User: The target is the DUF4189 domain-containing protein from Hyphomicrobiales, and the binder is a 70-residue minibinder.
Target sequence: MGKLGIEANPNGTHIGRSMGLALATLLALATPAAARTMTSDDALDALPDPEGYQLVISNDGLQPDAVQNLSAMLVDTIGEDHFFGAIYAFLPENSQQLSIHLRTGLHTLDAAERSALSDCEAERSPEDSECRLLGQVLPDEDIEGAPELSHEAMYAFVQSAPQMDGPIVVARSQNTTAWSMWSGEDTRQSALDECNEAVEAGGFEPDCDIIIDDAP
Starting binder: MEIEIHGGDDIGRRRLIYPLNDLKDEDIEIELLEFVFPRDISDEEFKELEKEIEKLVKEFRKKVKEKLKK

Computed backbone of the complex, before any changes:
């Protein structure tokens, strides 16, 4: 008998040990990543000036002038809520018009890529070309060691946090642009509830987690 | 290159954008056409409108190209 991460339920819901071991192997492959949190002071120290962004175009097989033209078209489309963003594209069968799927303002690059890819695949038919990553919308500066937040959330935090009283908590959606910030004692659940309410108002499943947390 | 951009925020309104900055003349520049749709538009209604808009944009490009050849 080995130790499993979920062997804590030995009664009525427990499947036979051999079947449980097989299921545990599959579940171990799907283990979600642990949430990362830091204090507001550490976050303020790590965050760069959130003013700018850069657009990085995937140039696999593209000529330099094509990359330049595409960049110009995309910049005209990208608004104030820029990083994190991703761009996927496909060429529809029997079409000369590239179909481009842009999502911006997500809290992580991975979320932006998943969202843009999902949007691209929802439009694509099996006869069309594959959806391929065309570009990314990233912060101007390296944010290694900083909490991953969208431009909007990062800017609001940097501007507001020095003016807030009491412990600060920031929640963000893992798959949408939703976020919340609270201060005061015991506000974790309030932050999660407000963030998830915005997610659900948009028609998505609640998925907010806490990324900045001053509470002990 | 002709492109169609699907945009919008994840909790807001869909956008279709057609860059037209390849349609330039020394005195005339057309940047883009942008169409913004209600948040509650159905997928079926959106696809119907998208097809109609594609036809109109194609016709517009054709007419502008004819003018610019002069």
């Amino acid at each position: 008998m080995g130790k499993l991460g979920i062997e804590a339920n030995p009664n009525g819901t427990h499947i036979g040990r051999s079947m449980g071991l097989a299921l545990a192997t599959l579940l171990a492959l799907a283990t979600p990543a642990a949430a990362r949190t830091m204090t507001s002071d550490d976050a303020l120290d790590a965050l760069p000036d959130p003013e700018g962004y850069q657009l990085v175009i995937s140039n696999d097989g593209l000529q330099p002038d094509a990359v330049q033209n595409l960049s110009a078209m995309l910049v005209d489309t990208i608004g104030e809520d820029h990083f994190f963003g991703a761009i996927y594209a496909f060429l529809p069968e029997n079409s000369q018009q590239l179909s481009i799927h842009l999502r911006t303002g997500l809290h992580t690059l991975d979320a932006a890529e998943r969202s843009a890819l999902s949007d691209c695949e929802a439009e694509r038919s099996p006869e069309d070309s594959e959806c391929r990553l065309l570009g990314q919308v990233l912060p101007d500066e390296d944010i290694e060691g900083a909490p991953e937040l969208s431009h909007e959330a990062m800017y609001a935090f940097v501007q507001s946090a020095p003016q807030m009283d009491g412990p600060i908590v920031v929640a963000r959606s893992q798959n949408t642009t939703a976020w919340s910030m609270w201060s005061g004692e015991d506000t974790r659940q309030s932050a999660l509830d407000e963030c998830n309410e915005a997610v659900e108002a948009g028609g998505f499943e609640p998925d907010c987690d806490i990324i900045i947390d001053d509470a002990p | 290159m002709e492109i169609e951009i699907h945009g919008g925020d994840d909790i807001g309104r869909r956008r279709l954008i057609y860059p037209l900055n390849d349609l330039k003349d020394e005195d005339i520049e057309i940047e883009l056409l942008e169409f913004v749709f209600p948040r509650d538009i159905s997928d079926e209604e959106f696809k119907e409108l998208e097809k109609e808009i594609e036809k109109l944009v194609k016709e517009f490009r054709k007419k502008v190209k004819e003018k610019l050849k002069k």
Every structure and binding outcome discussed here is computed, not measured.
Classify the first mutant, E4D with Y18F, as affinity-enhancing, affinity-reducing, or neutral toward the target.

Expert: Affinity-reducing, by a large predicted margin, so the starting design remains the running best. There, binder E4 sits on the first strand, packs on target Q97 and pairs backbone to backbone with target L98 and I100. Y18, on the second strand, only grazes Q97. The mutant has no reliably predicted pose, so its new contacts are unknown. D4 is shorter and F18 lacks a hydroxyl, which may weaken the hold on Q97, but the two edits can't be separated.

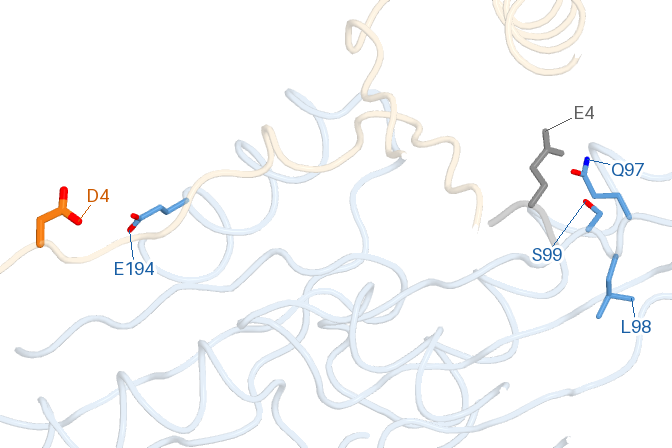
E4D laid onto the earlier design's pose, near target Q97, L98 and S99, with the old side chain gray, the new one orange and the target blue. These views use one predicted model apiece and draw its polar contacts as dashes; the text follows the consensus of the predictions, so the two can differ.

User: Describe how the G8F, I11L, E50V variant binds the target compared with the running best.

Expert: It is predicted to bind more tightly, and all three edits carry forward. G8, at the end of the first strand, barely met target L102 and R103; F8 packs on R103. In the following loop, I11 gives up its packing on target G202 and F204, as L11 has no steady contact. On the helix, E50 sat near target E123, and V50 removes that like charge, a plausible help. Binder Y18 now packs on Q97 and K47 on E123. No single edit can claim the gain.

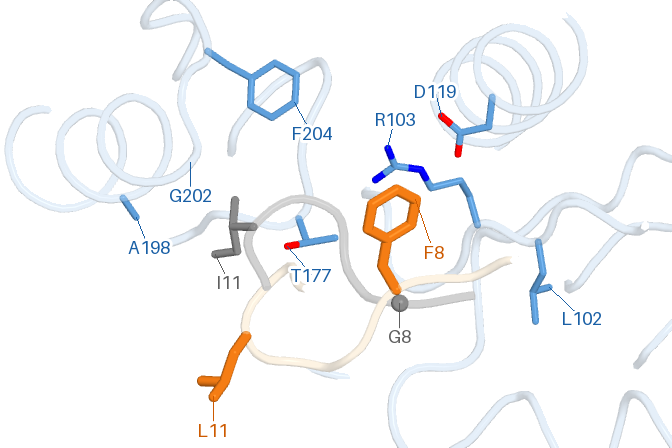
G8F and I11L, with target R103, G202 and F204 among the residues drawn.

User: What's the binding outcome of E2A, Y18W and R39Q together?

Expert: A large predicted reduction; the running best stays. In it, E2 packs on target Q97 and pairs through its backbone with L98, Y18 packs on Q97, and the loop residue R39 lightly brushes G202. The mutant can't be placed with confidence. A2 is too small to cover Q97 as E2 does, a possible factor, though the other edits may matter as much.

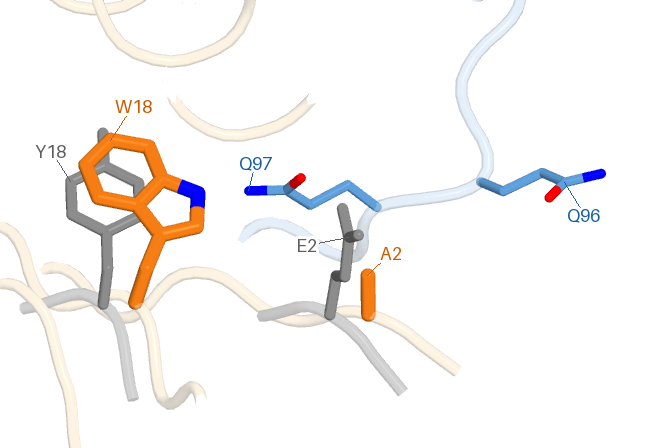
E2A and Y18W beside target Q96 and Q97.

User: In what direction, if any, would H6T move binding to the target?

Expert: Sharply downward, by prediction, so H6 is kept. On the first strand, H6 pairs by backbone with target I100 and L102 while its side chain packs on I100, H101 and E123. T6 keeps the backbone pairing and hydrogen-bonds to H101, but loses the packing. The pose shifts: I5 gains L102 and N21 bonds to target D76, while Y18 loses Q97. The likely reason is that threonine is smaller and has no ring to fill histidine's place.

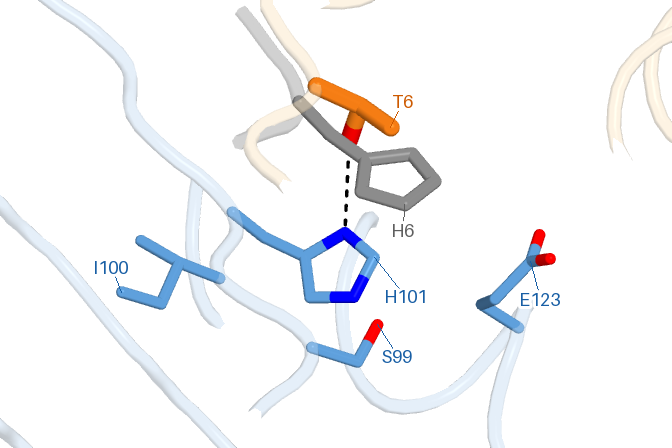
H6T among target S99, I100, H101 and E123.

User: I wonder if you could help me understand the effect of E4H plus P19F on how well the binder recognises the target.

Expert: Recognition suffers badly in the prediction, and neither edit is kept. E4 packs on target Q97 and pairs with L98 and I100; P19, in a loop, packs on target M73. With H4 and F19 no trustworthy pose emerges. Histidine lacks glutamate's full negative charge and phenylalanine is much bulkier than proline, so either could be at fault.

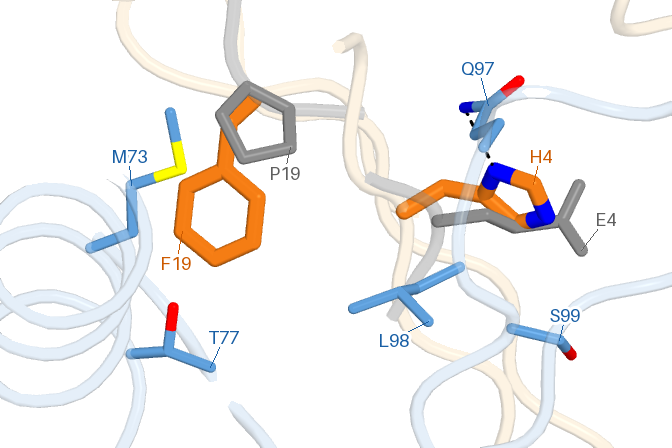
E4H and P19F, with target M73, Q97 and L98 among the residues drawn.

User: Classify the effect of I17R on interface affinity: enhancing, neutral, or detrimental?

Expert: Detrimental, a plain predicted loss, so I17 stays. This second-strand residue packs on target T77. R17 still does, and its side chain adds a hydrogen bond to T77's backbone. The contacts therefore don't explain the loss; one guess is that a charge is costly where a greasy side chain sat.

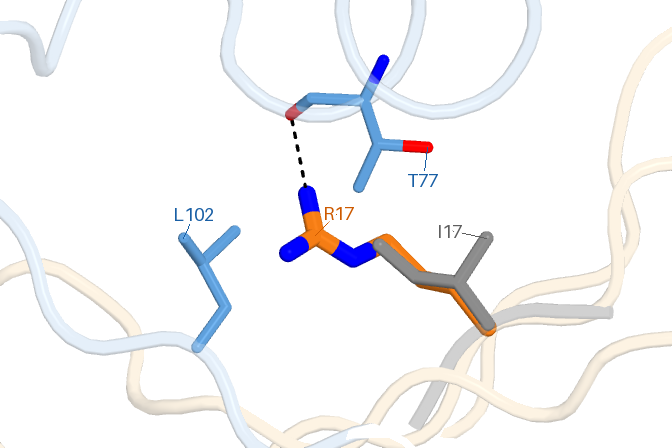
I17R near target T77 and L102.

User: Classify the I5Y variant as affinity-enhancing, affinity-reducing, or neutral toward the target.

Expert: Affinity-reducing, with a large predicted drop; the running best is unchanged. I5, on the first strand, packs on target T77 and I100. Y5 yields no dependable pose, so its contacts can't be read. The larger, more polar ring may simply not suit isoleucine's spot.

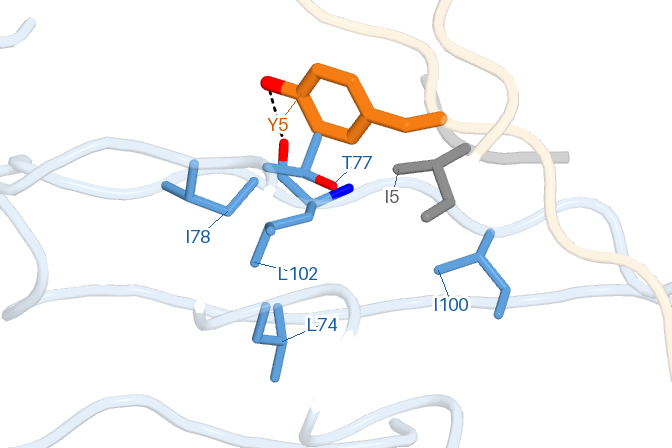
I5Y, with target T77, I100 and L102 among its neighbours.

User: Describe how the Y18L variant binds the target compared with the running best.

Expert: Far more weakly, the prediction says, and Y18 is retained. Y18 packs on target Q97, whereas the L18 version has no confidently placed complex. This edit stands alone, so the loss belongs to it. Leucine offers Q97 no polar group, which may be why.

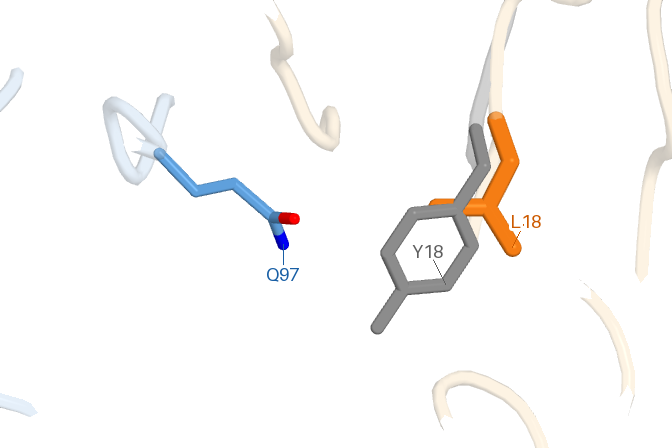
Y18L beside target Q97.

User: What's the binding outcome of E4L with F8T?

Expert: A large reduction is predicted, and both edits are dropped. E4 packs on target Q97 and pairs with L98 and I100, while F8 packs on target R103. The mutant's pose is too uncertain to show what replaces them. L4 loses a charge and T8 loses an aromatic ring; either loss could contribute.

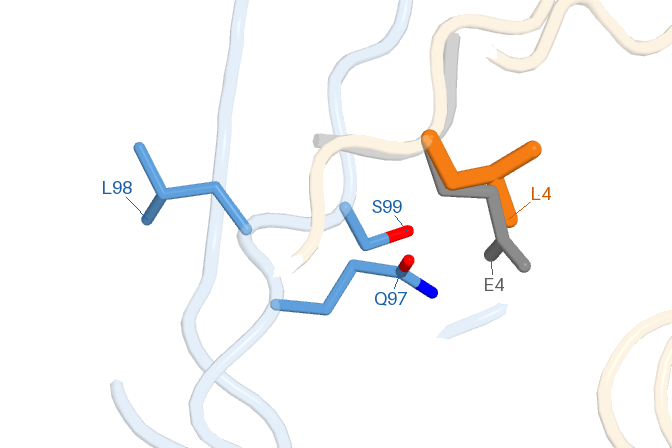
E4L laid onto the earlier design's pose, near target Q97, L98 and S99.

User: In what direction, if any, would I5W with E54Q move binding to the target?

Expert: Downward, a plain predicted loss, so the running best holds. I5 touches target T77 and I100; W5 spreads over L70, M73, L74, I87, I100 and L102. On the helix, residue 54 barely meets Q97 before or after. The pose shifts, M1 gains L98 and I17 loses T77. More contact has not meant better predicted binding; tryptophan's bulk may force that shift.

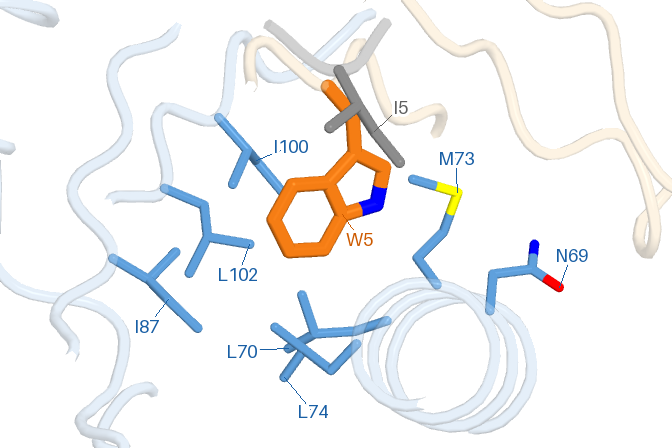
I5W among target residues including L70, M73, L74 and I100.

User: I wonder if you could help me understand the effect of I3V plus G7R on how well the binder recognises the target.

Expert: Recognition improves in the prediction, and both edits join the running best. On the first strand, V3 keeps I3's packing on target M73 and I100. G7 barely met target L102, but R7 packs on it. Elsewhere, R15 loses a side-chain hydrogen bond to T77's backbone. The longer side chain at 7 is the visible gain, though the edits were not tested apart.

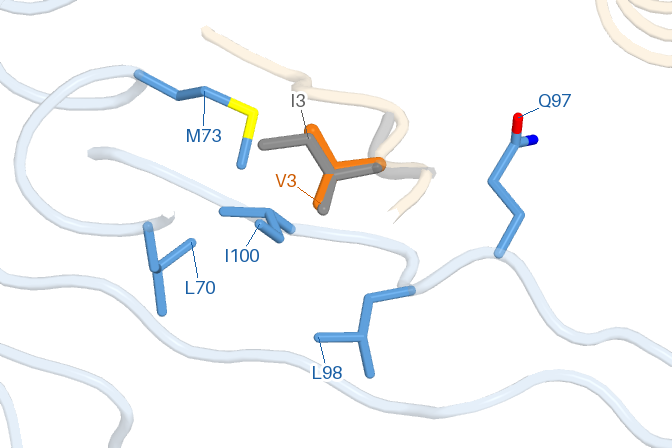
I3V, with target M73 and I100 among the residues drawn.

User: Classify the effect of E2H, V3I and H6L on interface affinity: enhancing, neutral, or detrimental?

Expert: Strongly detrimental, as predicted, so all three are rejected. E2 packs on target Q97 and pairs with L98; V3 packs on M73 and I100; H6 pairs with I100 and L102 and packs on H101 and E123. The mutant's pose is unreliable. The edits remove a charge at 2 and a ring at 6, but the blame can't be divided.

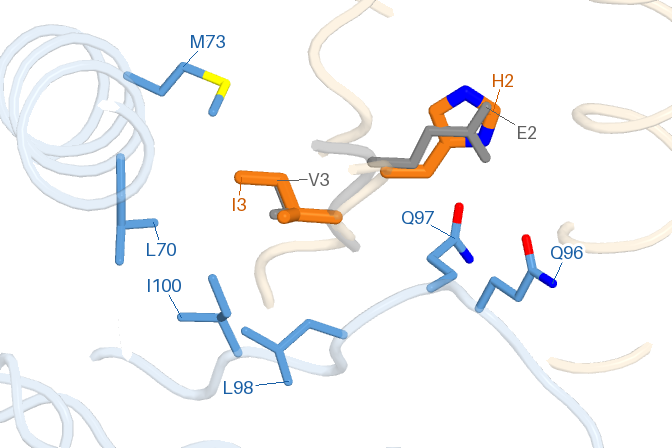
V3I and E2H, with target M73, Q97 and I100 among the residues drawn.

User: Classify the R7T, Y18Q variant as affinity-enhancing, affinity-reducing, or neutral toward the target.

Expert: Neutral, by prediction, so the running best keeps R7 and Y18. T7 still packs on target L102 and its side chain hydrogen-bonds to L102's backbone. Y18 had been barely touching Q97; Q18 hydrogen-bonds to it. Meanwhile H6 and K47 lose their packing on target E123. These polar gains may offset those losses.

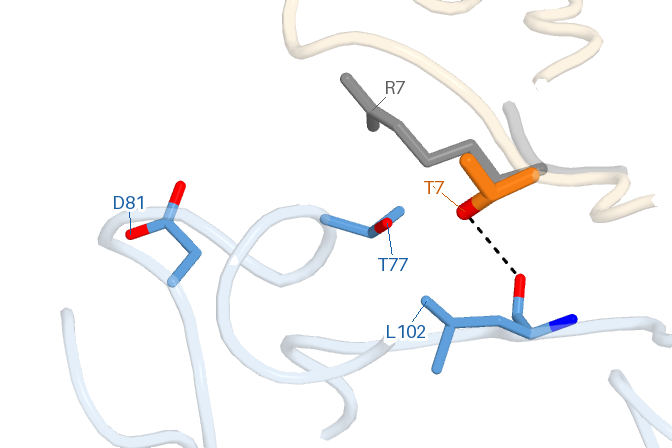
R7T near target T77, D81 and L102.

User: Describe how the V3T, H6V, R7N variant binds the target compared with the running best.

Expert: Much more weakly, according to the prediction; nothing carries forward. T3 still packs on target M73 and I100, and N7 on L102. V6 keeps its backbone pairing and H101 but loses E123. E4 moves from Q97 to S99, and K47 loses its hydrogen bond to A122's backbone. V6 lacks histidine's ring, a likely contributor among three untested shares.

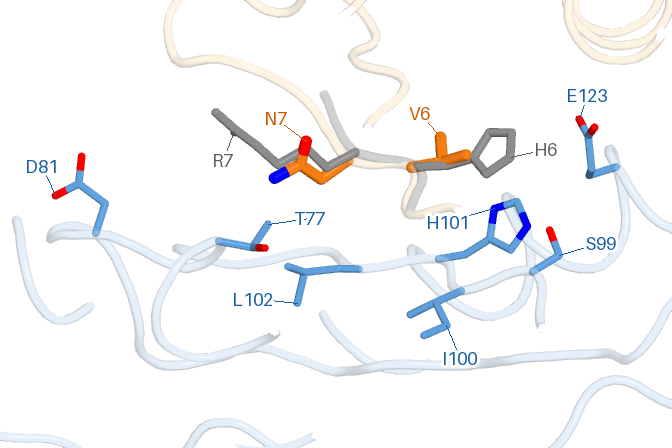
H6V and R7N, with target H101, L102 and E123 among the residues drawn.

User: What's the binding outcome of R7I?

Expert: A large predicted reduction, so R7 remains. R7 packs on target L102, while I7 gives no pose worth trusting. As a lone edit, it carries the loss itself. Isoleucine has neither charge nor polar group, which may matter here.

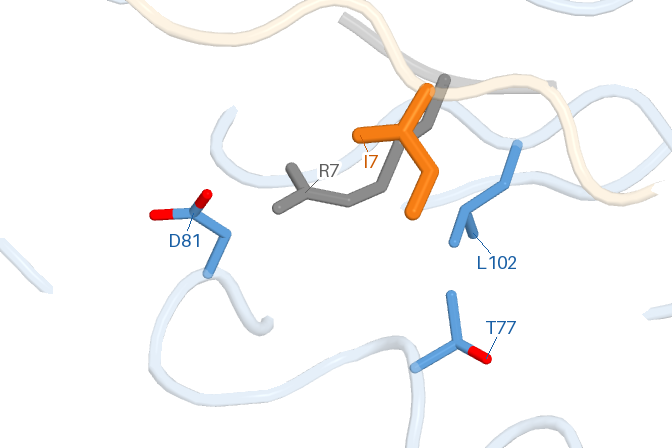
R7I laid onto the earlier design's pose, near target T77, D81 and L102.

User: In what direction, if any, would F8Y, Y18W and K47N move binding to the target?

Expert: Downward, plainly but not drastically, in the prediction; the running best stands. Y8 packs on target R103 as F8 did, and W18 grazes Q97 as Y18 did. The clear change is on the helix: K47 packs on E123 and its side chain hydrogen-bonds to A122's backbone, whereas N47 barely reaches E123. Losing a positive charge beside E123 may hurt, but the edits came together.

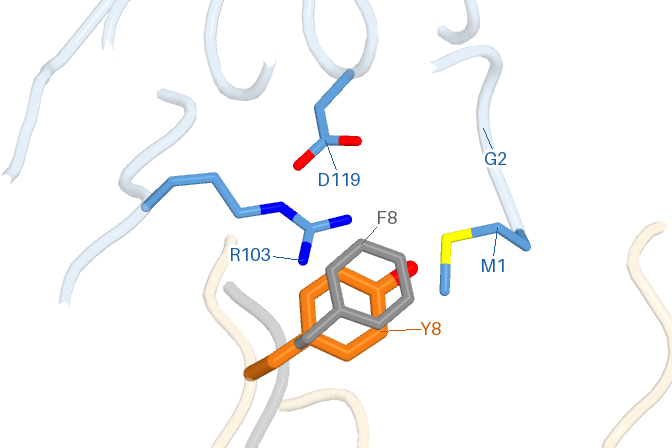
F8Y, with target R103 and D119 among the residues drawn.

User: I wonder if you could help me understand the effect of I5M with Y18Q on how well the binder recognises the target.

Expert: Recognition suffers, a plain predicted loss, and I5 and Y18 stay. M5 packs on the same target residues, T77 and I100, and Q18 gains a hydrogen bond to Q97. The contacts don't explain the result. Methionine's greater flexibility is one possible cost.

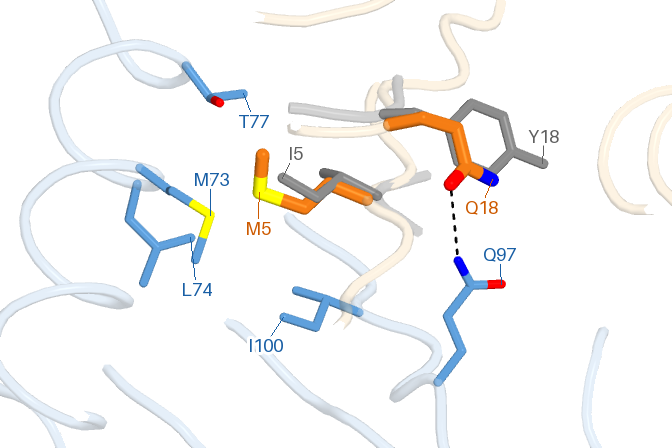
I5M and Y18Q, with target T77, Q97 and I100 among the residues drawn.

User: Classify the effect of L32P on interface affinity: enhancing, neutral, or detrimental?

Expert: Enhancing, by prediction, and P32 is carried forward. Residue 32 lies in a loop with no steady target contact before or after. Elsewhere, R7 gains hydrogen bonds to target T104 and I78's backbone, and N21 packs on M73. Proline's stiffness may act indirectly, but the contacts don't show how.

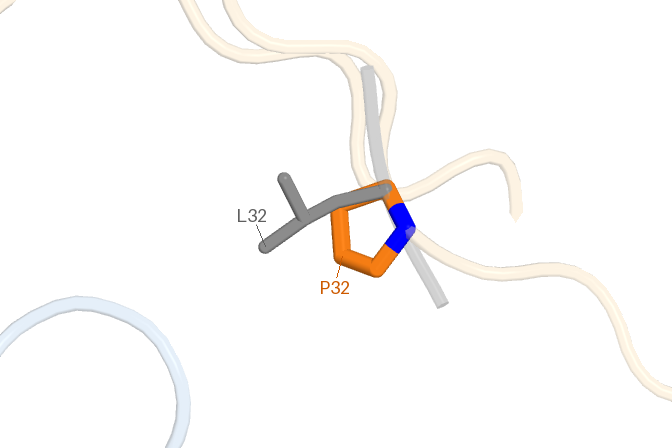
L32P, with no target residue close enough to be drawn.

User: Which design is the overall best, and what does this target want from a binder?

Expert: The last mutant, carrying I3V, G7R, G8F, I11L, L32P and E50V, is predicted to bind far better than the start.
Overall best design: MEVEIHRFDDLGRRRLIYPLNDLKDEDIEIEPLEFVFPRDISDEEFKELVKEIEKLVKEFRKKVKEKLKK

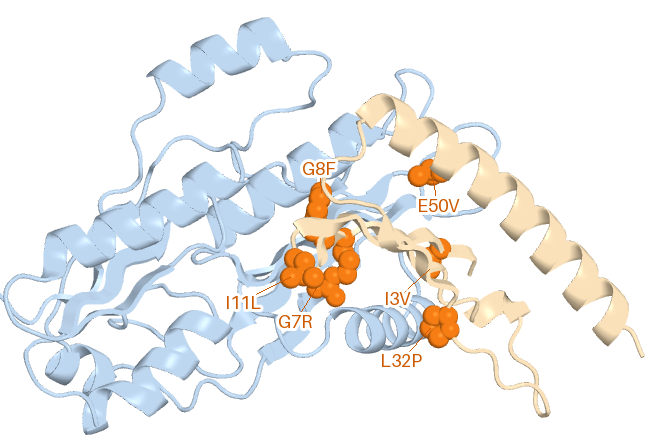
The whole final complex, target pale blue and binder pale orange, with side chains changed from the start as orange spheres.

The predictions favor a first binder strand, E2 to F8, paired with the target strand around L98 to L102. Keep glutamate at 2 and 4, facing Q97: every replacement tried there fell far behind, though always alongside other edits. Position 3 wants a small greasy side chain such as valine on M73 and I100, with the same doubt. Position 5 wants isoleucine; tyrosine alone fails badly, and tryptophan and methionine also lose in company. Keep histidine at 6, since threonine alone costs a lot.

At 7, favor arginine, which reaches L102, T104 and the backbones of T77 and I78. Threonine held level when paired with Y18Q, but avoid isoleucine. Phenylalanine at 8 suits R103, though its share is unproven. At 18, tyrosine is the safe choice against Q97; glutamine may be tolerated, leucine is not. Keep I17 on T77 rather than arginine, and probably P19 on M73.

On the helix, lysine at 47 suits E123 and A122, and a negative charge at 50 near E123 is probably best avoided. Above all, don't judge an edit by contacts alone: W5 gained many and still lost, while P32 touches nothing and helped.